The target is a CENP-V/GFA domain-containing protein from Phyllobacteriaceae, possibly a single domain of the full protein. Its binding site spans several strands and the loops beside them, mixing charged side chains with small or hydrophobic ones.

Target sequence: MSAHRGGCHCGNIHLTFETGIVPSEMEIRACQCAFCVRHGSRAAADPQGRLIVAVEDEARLHRYRFGLRTADYLICRDCGVYAAAVTTDGEPRAIVIVNALDDRPRFNREPVPMDYDAENKEGRIARRQARWMPVEIRSGLSG

The starting design is a 72-residue minibinder that faces this site with its second and third helices and the loop between them.

Starting sequence: GPFNRERTREEVLSAISGMNREQVEAYIDALYNILNALLDAKRPGDEEIKNAIKAAFRAIKVAYDYLEEQFR

Modelled complex:
């Protein structure tokens, strides 16, 4: 199990991605929805790993929702970096945005284009519960 | 003690001055471990832990800025 660090640029969001999967073997997912394409985002998750999201100030964290509103897309309000997405229903599960990891060049598998437009809400929730990873969001300034 | 933003910056820069890239990266990794441990131990009303958390966030940012400026 290794820890990979990262976060937004201004320091409000810090990521710790814990996984036993070697970065060069990690599946990289490129969701093709209009939001993800605009970011050019590359996502990863290990259901046997976990993500820690440490947030200095929740007021500077934007939890963006759209479409079926089944996930919070975590964006820093100050510097605009999209760092992770977290489910809004059931047990919290997450993906990490590999672009935000310090060792992002080591995550070098060809991104797999992912098209989820045909999913209904129930199917999307079930897929994420199976394929996303355990997550904890920790806030520094709120108690 | 109370969190002081500029004192924290001065302390970090003093500690990492002269380090190579790999040494600063190791310093940052250690700061992440400290931050995560502090956040794990945080409880309402503990001002010492709260101040340490603020200092850890600041220290990490200072160290990342140093990496970016010194090792472009």
């Amino acid at each position: 199990m290794s820890a990979h660090r990262g976060g937004c640029h201004c320091g409000n969001i810090h990521l710790t991605f814990e996984t036993g999967i070697v970065p060069s073997e990690m599946e990289i997912r490129a969701c093709q929805c209009a939001f993800c394409v605009r970011h050019g985002s590359r996502a990863a998750a290990d259901p046997q790993g976990r993500l820690i999201v440490a947030v200095e100030d929740e007021a500077r964290l934007h939890r963006y929702r759209f479409g079926l509103r089944t996930a919070d897309y975590l964006i820093c309000r100050d510097c605009g970096v999209y760092a992770a997405a977290v489910t809004t229903d059931g047990e919290p599960r997450a993906i990490v945005i590999v672009n935000a990891l310090d060792d992002r060049p080591r995550f070098n598998r060809e991104p797999v284009p992912m098209d989820y437009d045909a999913e209904n809400k129930e199917g999307r929730i079930a897929r994420r519960q199976a394929r996303w990873m355990p997550v904890e969001i920790r806030s520094g300034l709120s108690g | 003690g109370p969190f002081n933003r500029e004192r924290t910056r001065e302390e970090v820069l003093s500690a990492i001055s002269g380090m190579n890239r790999e040494q600063v990266e190791a310093y940052i990794d250690a700061l992440y471990n400290i931050l995560n441990a502090l956040l794990d131990a945080k409880r309402p009303g503990d001002e010492e832990i709260k101040n340490a958390i603020k200092a850890a966030f600041r220290a990490i940012k200072v160290a990342y800025d140093y990496l970016e400026e010194q090792f472009r």

All structures and binding effects here are computed, not measured in a laboratory. Substitutions are always in the binder, and each candidate is compared with the baseline, the best design up to that point.

## Candidate 1: N36L

N36L, in helix 2, improves predicted binding. The asparagine makes a hydrogen bond to target T16 and a backbone hydrogen bond with target R138, whereas leucine rests against T16 and I52. Nonpolar contact appears to be worth more here, even though binder L39 loses touch with target A54. This becomes the baseline.

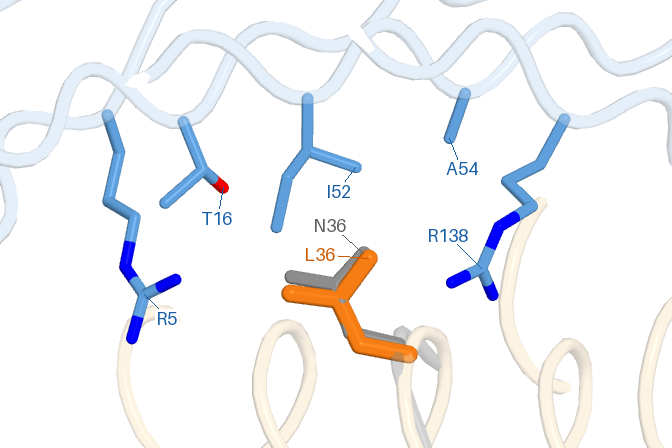
N36L near target T16, I52 and R138, with the old side chain gray, the new one orange and target residues blue. Only one of the repeated predictions is pictured each time, with dashes for its possible hydrogen bonds; the description keeps to bonds found in a majority of the models.

## Candidate 2: Y32L, L35Q, L36F, Y64F

Together, Y32L, L35Q, L36F and Y64F give a much poorer predicted binder. No reliable bound arrangement emerges, so only the old contacts can guide interpretation. Y32 lies against target R5 and H14 and hydrogen-bonds to H14 and the G6 backbone, while Y64 hydrogen-bonds to target D102. Neither replacement has the hydroxyl such bonds would use.

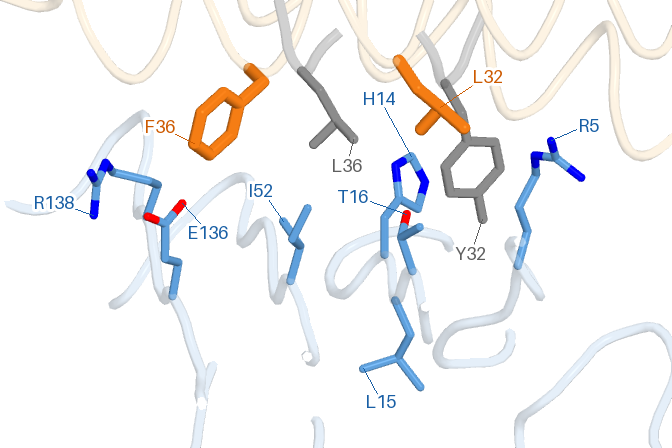
Y32L and L36F beside target R5, H14, T16 and I52.

## Candidate 3: D29E, Y32Q, D40E, F57S

The set D29E, Y32Q, D40E and F57S is computed to be strongly unfavorable, and the binder cannot be placed with confidence. Both acidic substitutions keep their charge, but two aromatic rings disappear. Serine probably cannot cover the surface that F57 occupies on target H14, A54, V55 and E56.

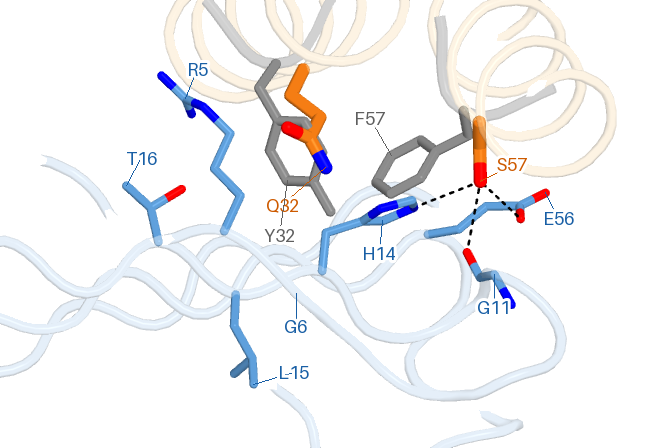
F57S and Y32Q with target R5, H14 and E56.

## Candidate 4: Y32L, N33E, I53F, E68R

Predicted binding falls sharply with Y32L, N33E, I53F and E68R. The complex is too uncertain to show new contacts. Losing the hydrogen bonds of Y32 may matter, as may putting a bulky ring where I53 meets target G140.

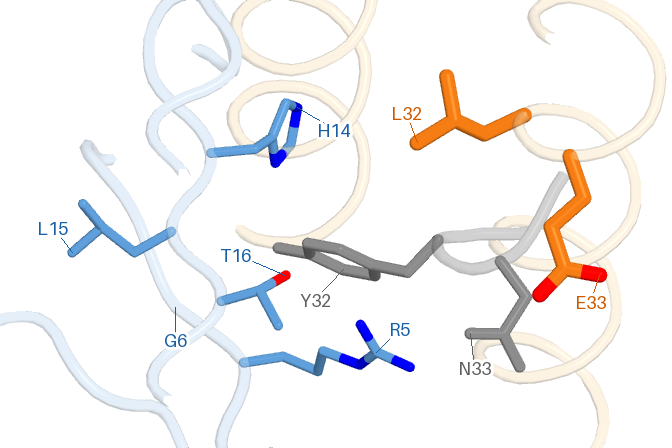
Y32L and N33E, overlaid on the baseline pose, near target R5, G6 and H14.

## Candidate 5: L39F, D40L, K42M, I60V

Combining L39F, D40L, K42M and I60V greatly reduces predicted binding and leaves the binder's position unresolved. In the baseline, D40 forms a salt bridge with target R138, and K42 hydrogen-bonds to the backbone of target S139 and S142. Nonpolar side chains can do neither, which plausibly contributes.

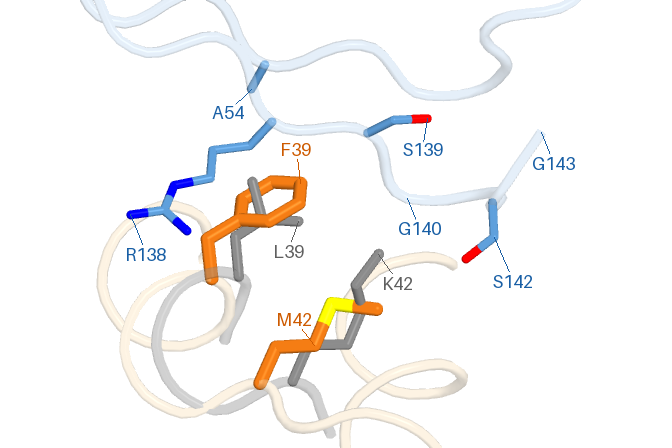
L39F and K42M beside target R138, S139 and S142.

## Candidate 6: D29Q, N33Y, I60H, E68T

With D29Q, N33Y, I60H and E68T, the design is a far poorer predicted binder and has no dependable docking geometry. Both polar partners of target R5 change: D29 loses the charge behind its salt bridge, and N33 becomes much larger. The isoleucine against target H14 also turns polar, so the cause is ambiguous.

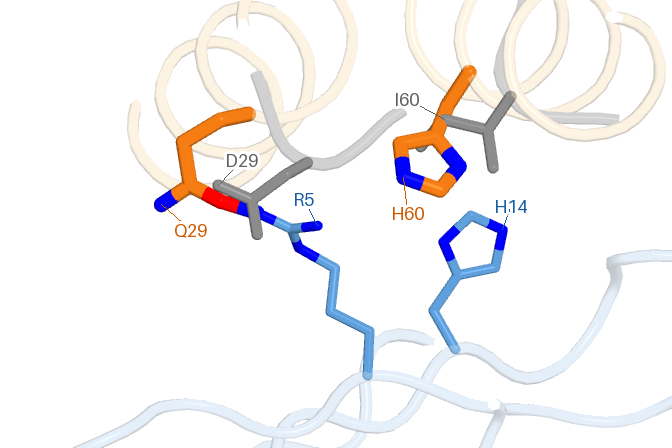
I60H and D29Q with target H14 and R5.

## Candidate 7: L36D, D40Y, I60Q, Y64K

L36D, D40Y, I60Q and Y64K are together computed to be highly unfavorable. New salt bridges join D36 to target R5 and K64 to target D102, and Q60 still contacts target H14. However, the leucine packing on target T16 and I52 is gone, as are the bridges from D29 to R5 and D40 to target R138. Binder Y32 trades its hydrogen bonds with G6 and H14 for one with D102. The new ion pairs apparently cannot repay this disruption.

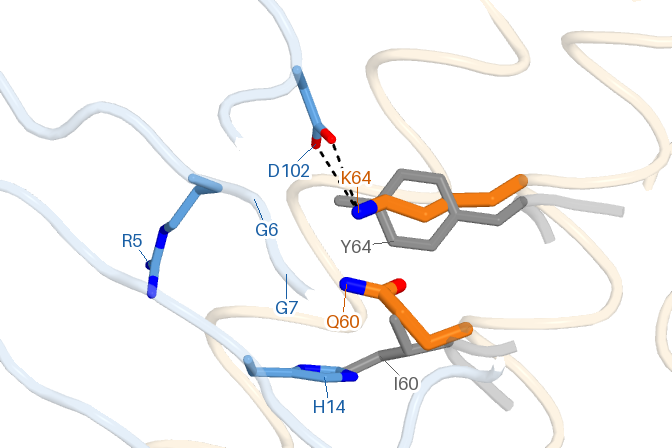
Y64K and I60Q near target D102 and H14.

## Candidate 8: N33D, K42R, P44E, Y64K

N33D, K42R, P44E and Y64K yield a better predicted binder. D33 turns a hydrogen bond with target R5 into a salt bridge. K64 likewise pairs with target D102, replacing the tyrosine's hydrogen bond and packing.

In the binder's loop, R42 hydrogen-bonds to the backbone of target S139 and G140 rather than S139 and S142, despite the like charge of target R138 nearby. E44 settles against target G143, which proline only grazes, while binder K54 largely leaves target L141. Better charge matching is a reasonable explanation, though no substitution can be credited alone. All four enter the baseline.

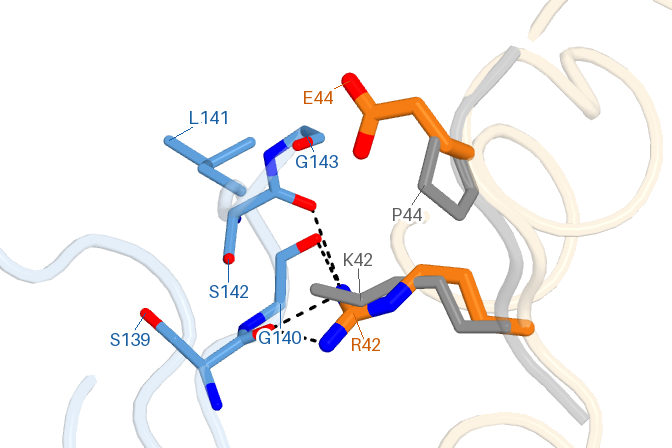
K42R and P44E along target S139 to G143.

## Candidate 9: F57I

F57I, in helix 3, markedly reduces predicted binding. No trustworthy complex remains. Isoleucine is still hydrophobic, so the broad, flat shape of phenylalanine seems to be what suits target H14, A54, V55 and E56.

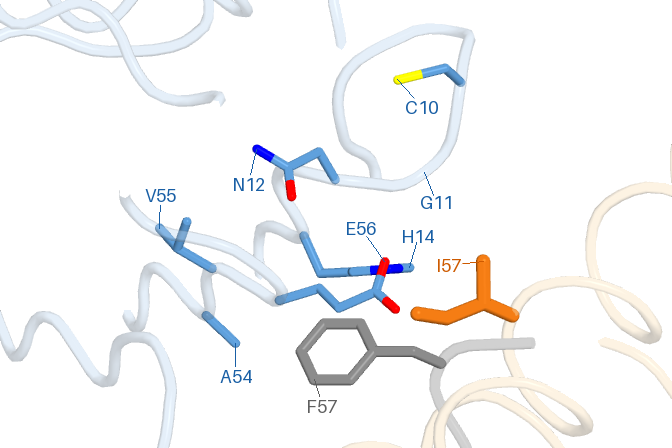
F57I with target H14, A54, V55 and E56.

## Candidate 10: D33W, L36Y, R42T, K54V

The combination of D33W, L36Y, R42T and K54V is computed to be very unfavorable, with the binding mode left uncertain. Tryptophan cannot form a salt bridge with target R5, tyrosine may crowd target T16 and I52, and threonine is probably too short to reach the backbone that R42 contacts.

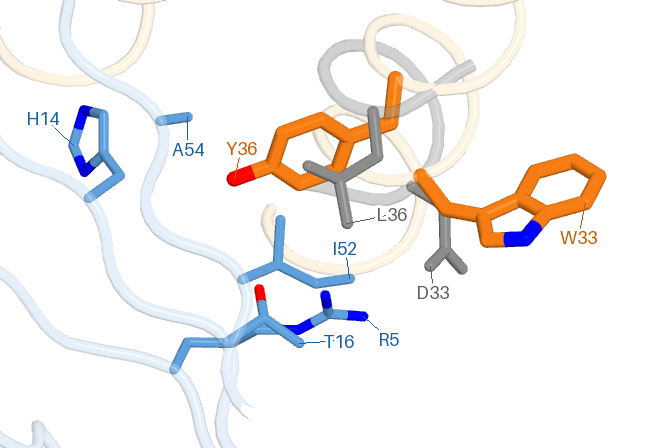
L36Y and D33W, superposed on the baseline pose, near target R5, T16 and I52.

## Candidate 11: L36V

L36V is a poorer predicted binder. Valine keeps the contact with target I52 but loses that with T16. Being nonpolar is apparently not enough at this position: the extra length of leucine lets it span both.

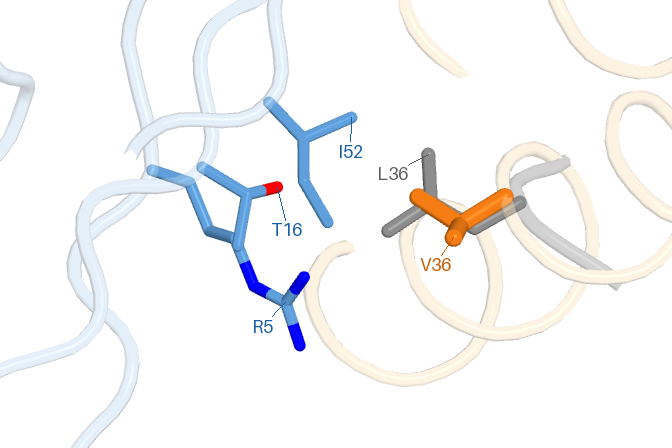
L36V beside target T16 and I52.

## Candidate 12: Y32E, L39Q, D40A, F57S

Predicted binding is greatly reduced by Y32E, L39Q, D40A and F57S, and no convincing placement is found. Both rings that contact target H14 are removed, along with the acid paired with target R138. Given the result for F57I, the change at 57 might suffice by itself.

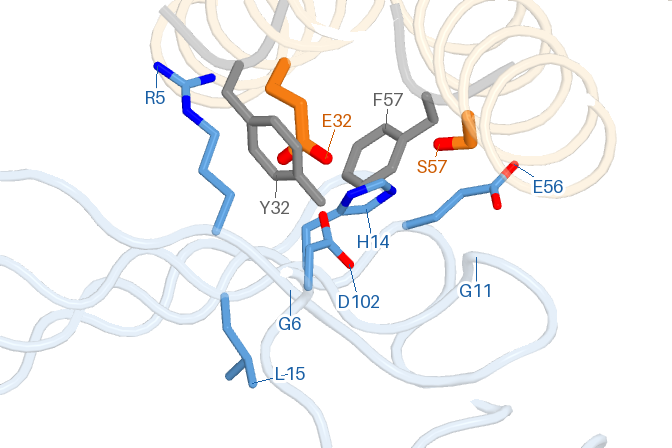
Y32E and F57S with target R5, H14 and E56.

## Candidate 13: K64L

K64L is computed to be strongly unfavorable. Leucine makes only glancing contact with target D102, where lysine forms a salt bridge, and binder I53 also loses its contact with target G140. Since tyrosine hydrogen-bonds to D102 in the earlier baselines, this position seems to need a polar group that reaches the aspartate.

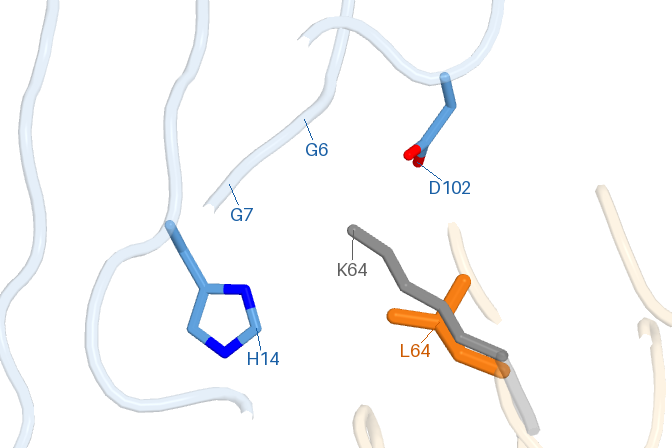
K64L near target D102.

## Candidate 14: L39N, I53V, K61R, K64E

L39N, I53V, K61R and K64E produce a much poorer predicted binder whose orientation is in doubt. The charge reversal at 64 would set an acid against target D102. K61R may also disturb the lysine's hydrogen bond to the backbone of target H9 and its contact with C10.

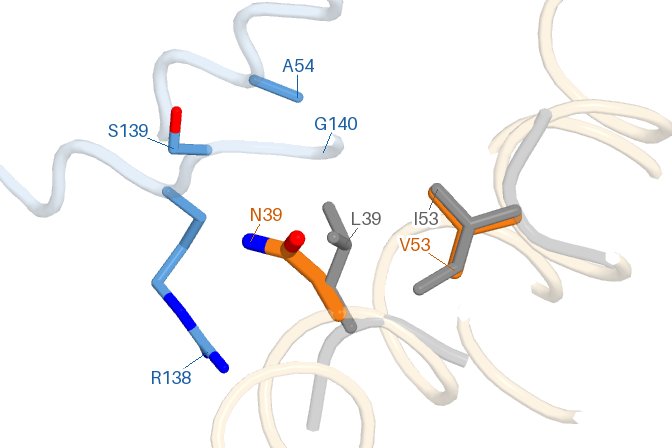
L39N and I53V, laid onto the baseline pose, near target R138 and G140.

## Candidate 15: K50T

K50T leaves predicted binding essentially unchanged. Lysine only brushes target G143 and threonine has no persistent contact, so this position in helix 3 appears peripheral. The baseline keeps K50.

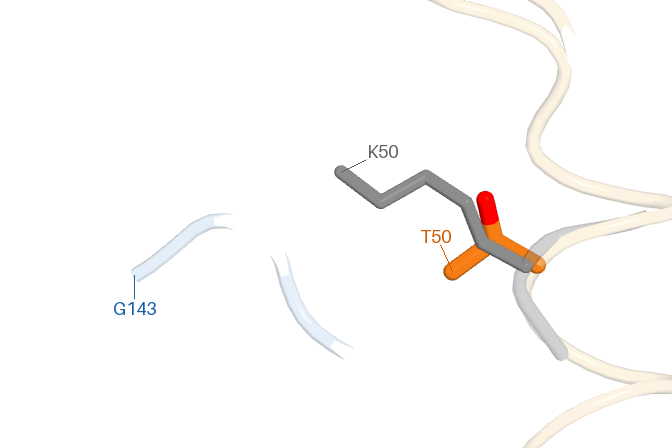
K50T near target G143.

## Candidate 16: D29E, L35Y, F57Y, K64I

Making D29E, L35Y, F57Y and K64I together lowers predicted binding steeply, without a credible bound structure. Isoleucine cannot pair with target D102, echoing K64L. The tyrosines add bulk near target H14 and A54, but their own effects cannot be separated out.

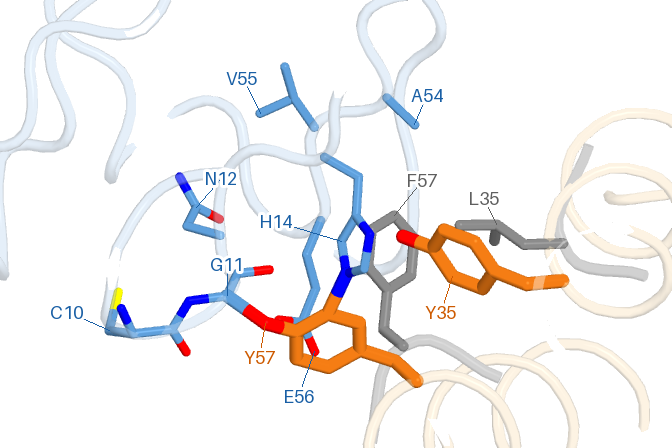
F57Y and L35Y with target H14, A54 and E56.

## Candidate 17: E44H, I53H, F57Y, K64A

E44H, I53H, F57Y and K64A make a far poorer predicted binder, and its contacts cannot be assigned reliably. Histidines replace the residues resting on target G143 and G140. F57Y again comes with loss of the salt bridge to target D102, so whether its hydroxyl is tolerated remains open.

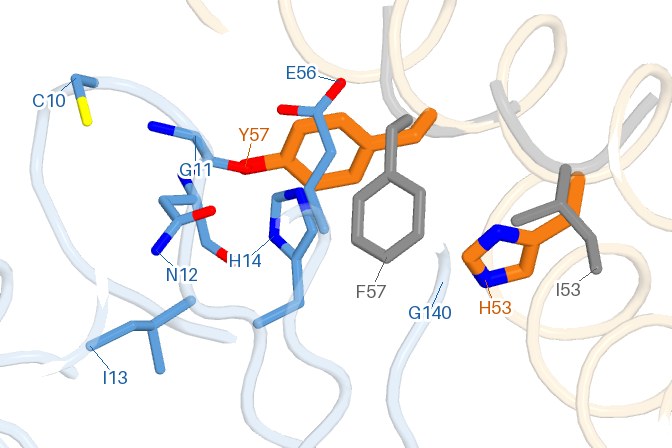
F57Y and I53H, overlaid on the baseline pose, near target H14, E56 and G140.

## The resulting design

Candidate 8 is the best overall, carrying N33D, N36L, K42R, P44E and Y64K. It is a much better predicted binder than the starting design, and its interface is modelled with confidence.

Final sequence: GPFNRERTREEVLSAISGMNREQVEAYIDALYDILLALLDARREGDEEIKNAIKAAFRAIKVAKDYLEEQFR

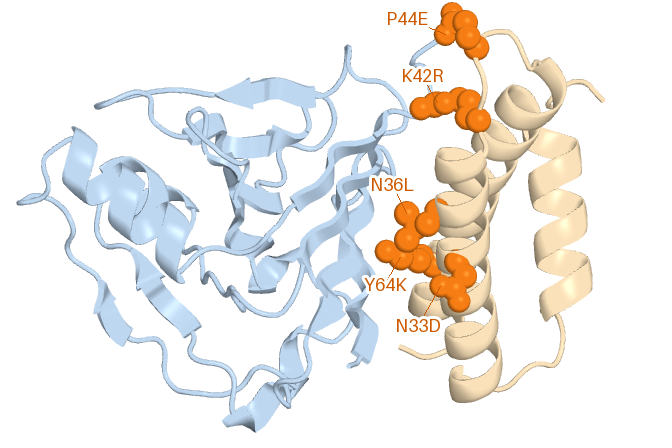
The whole final complex, with the target pale blue, the binder pale orange and side chains that differ from the start as orange spheres.

## What the target wants

The predictions favor a close-fitting hydrophobic center bordered by complementary charges. Single substitutions give the clearest evidence: binder position 36 prefers leucine, spanning target T16 and I52; position 57 prefers phenylalanine, against target H14 and A54 to E56; and position 64 prefers lysine over leucine opposite target D102.

Support for the other contacts comes from the modelled interface and grouped substitutions, so it is less direct. The favored design has aspartates at 29 and 33 facing target R5, and another at 40 facing R138. Its Y32 combines packing with hydrogen bonds around target G6 and H14, while I60 and I53 rest on H14 and G140. Its long basic side chains, R42 and K61, hydrogen-bond to the target backbone.

The predictions argue against shortening the leucine at 36, removing the ring at 57, placing a nonpolar side chain opposite target D102, or adding salt bridges at the expense of established packing and hydrogen bonds.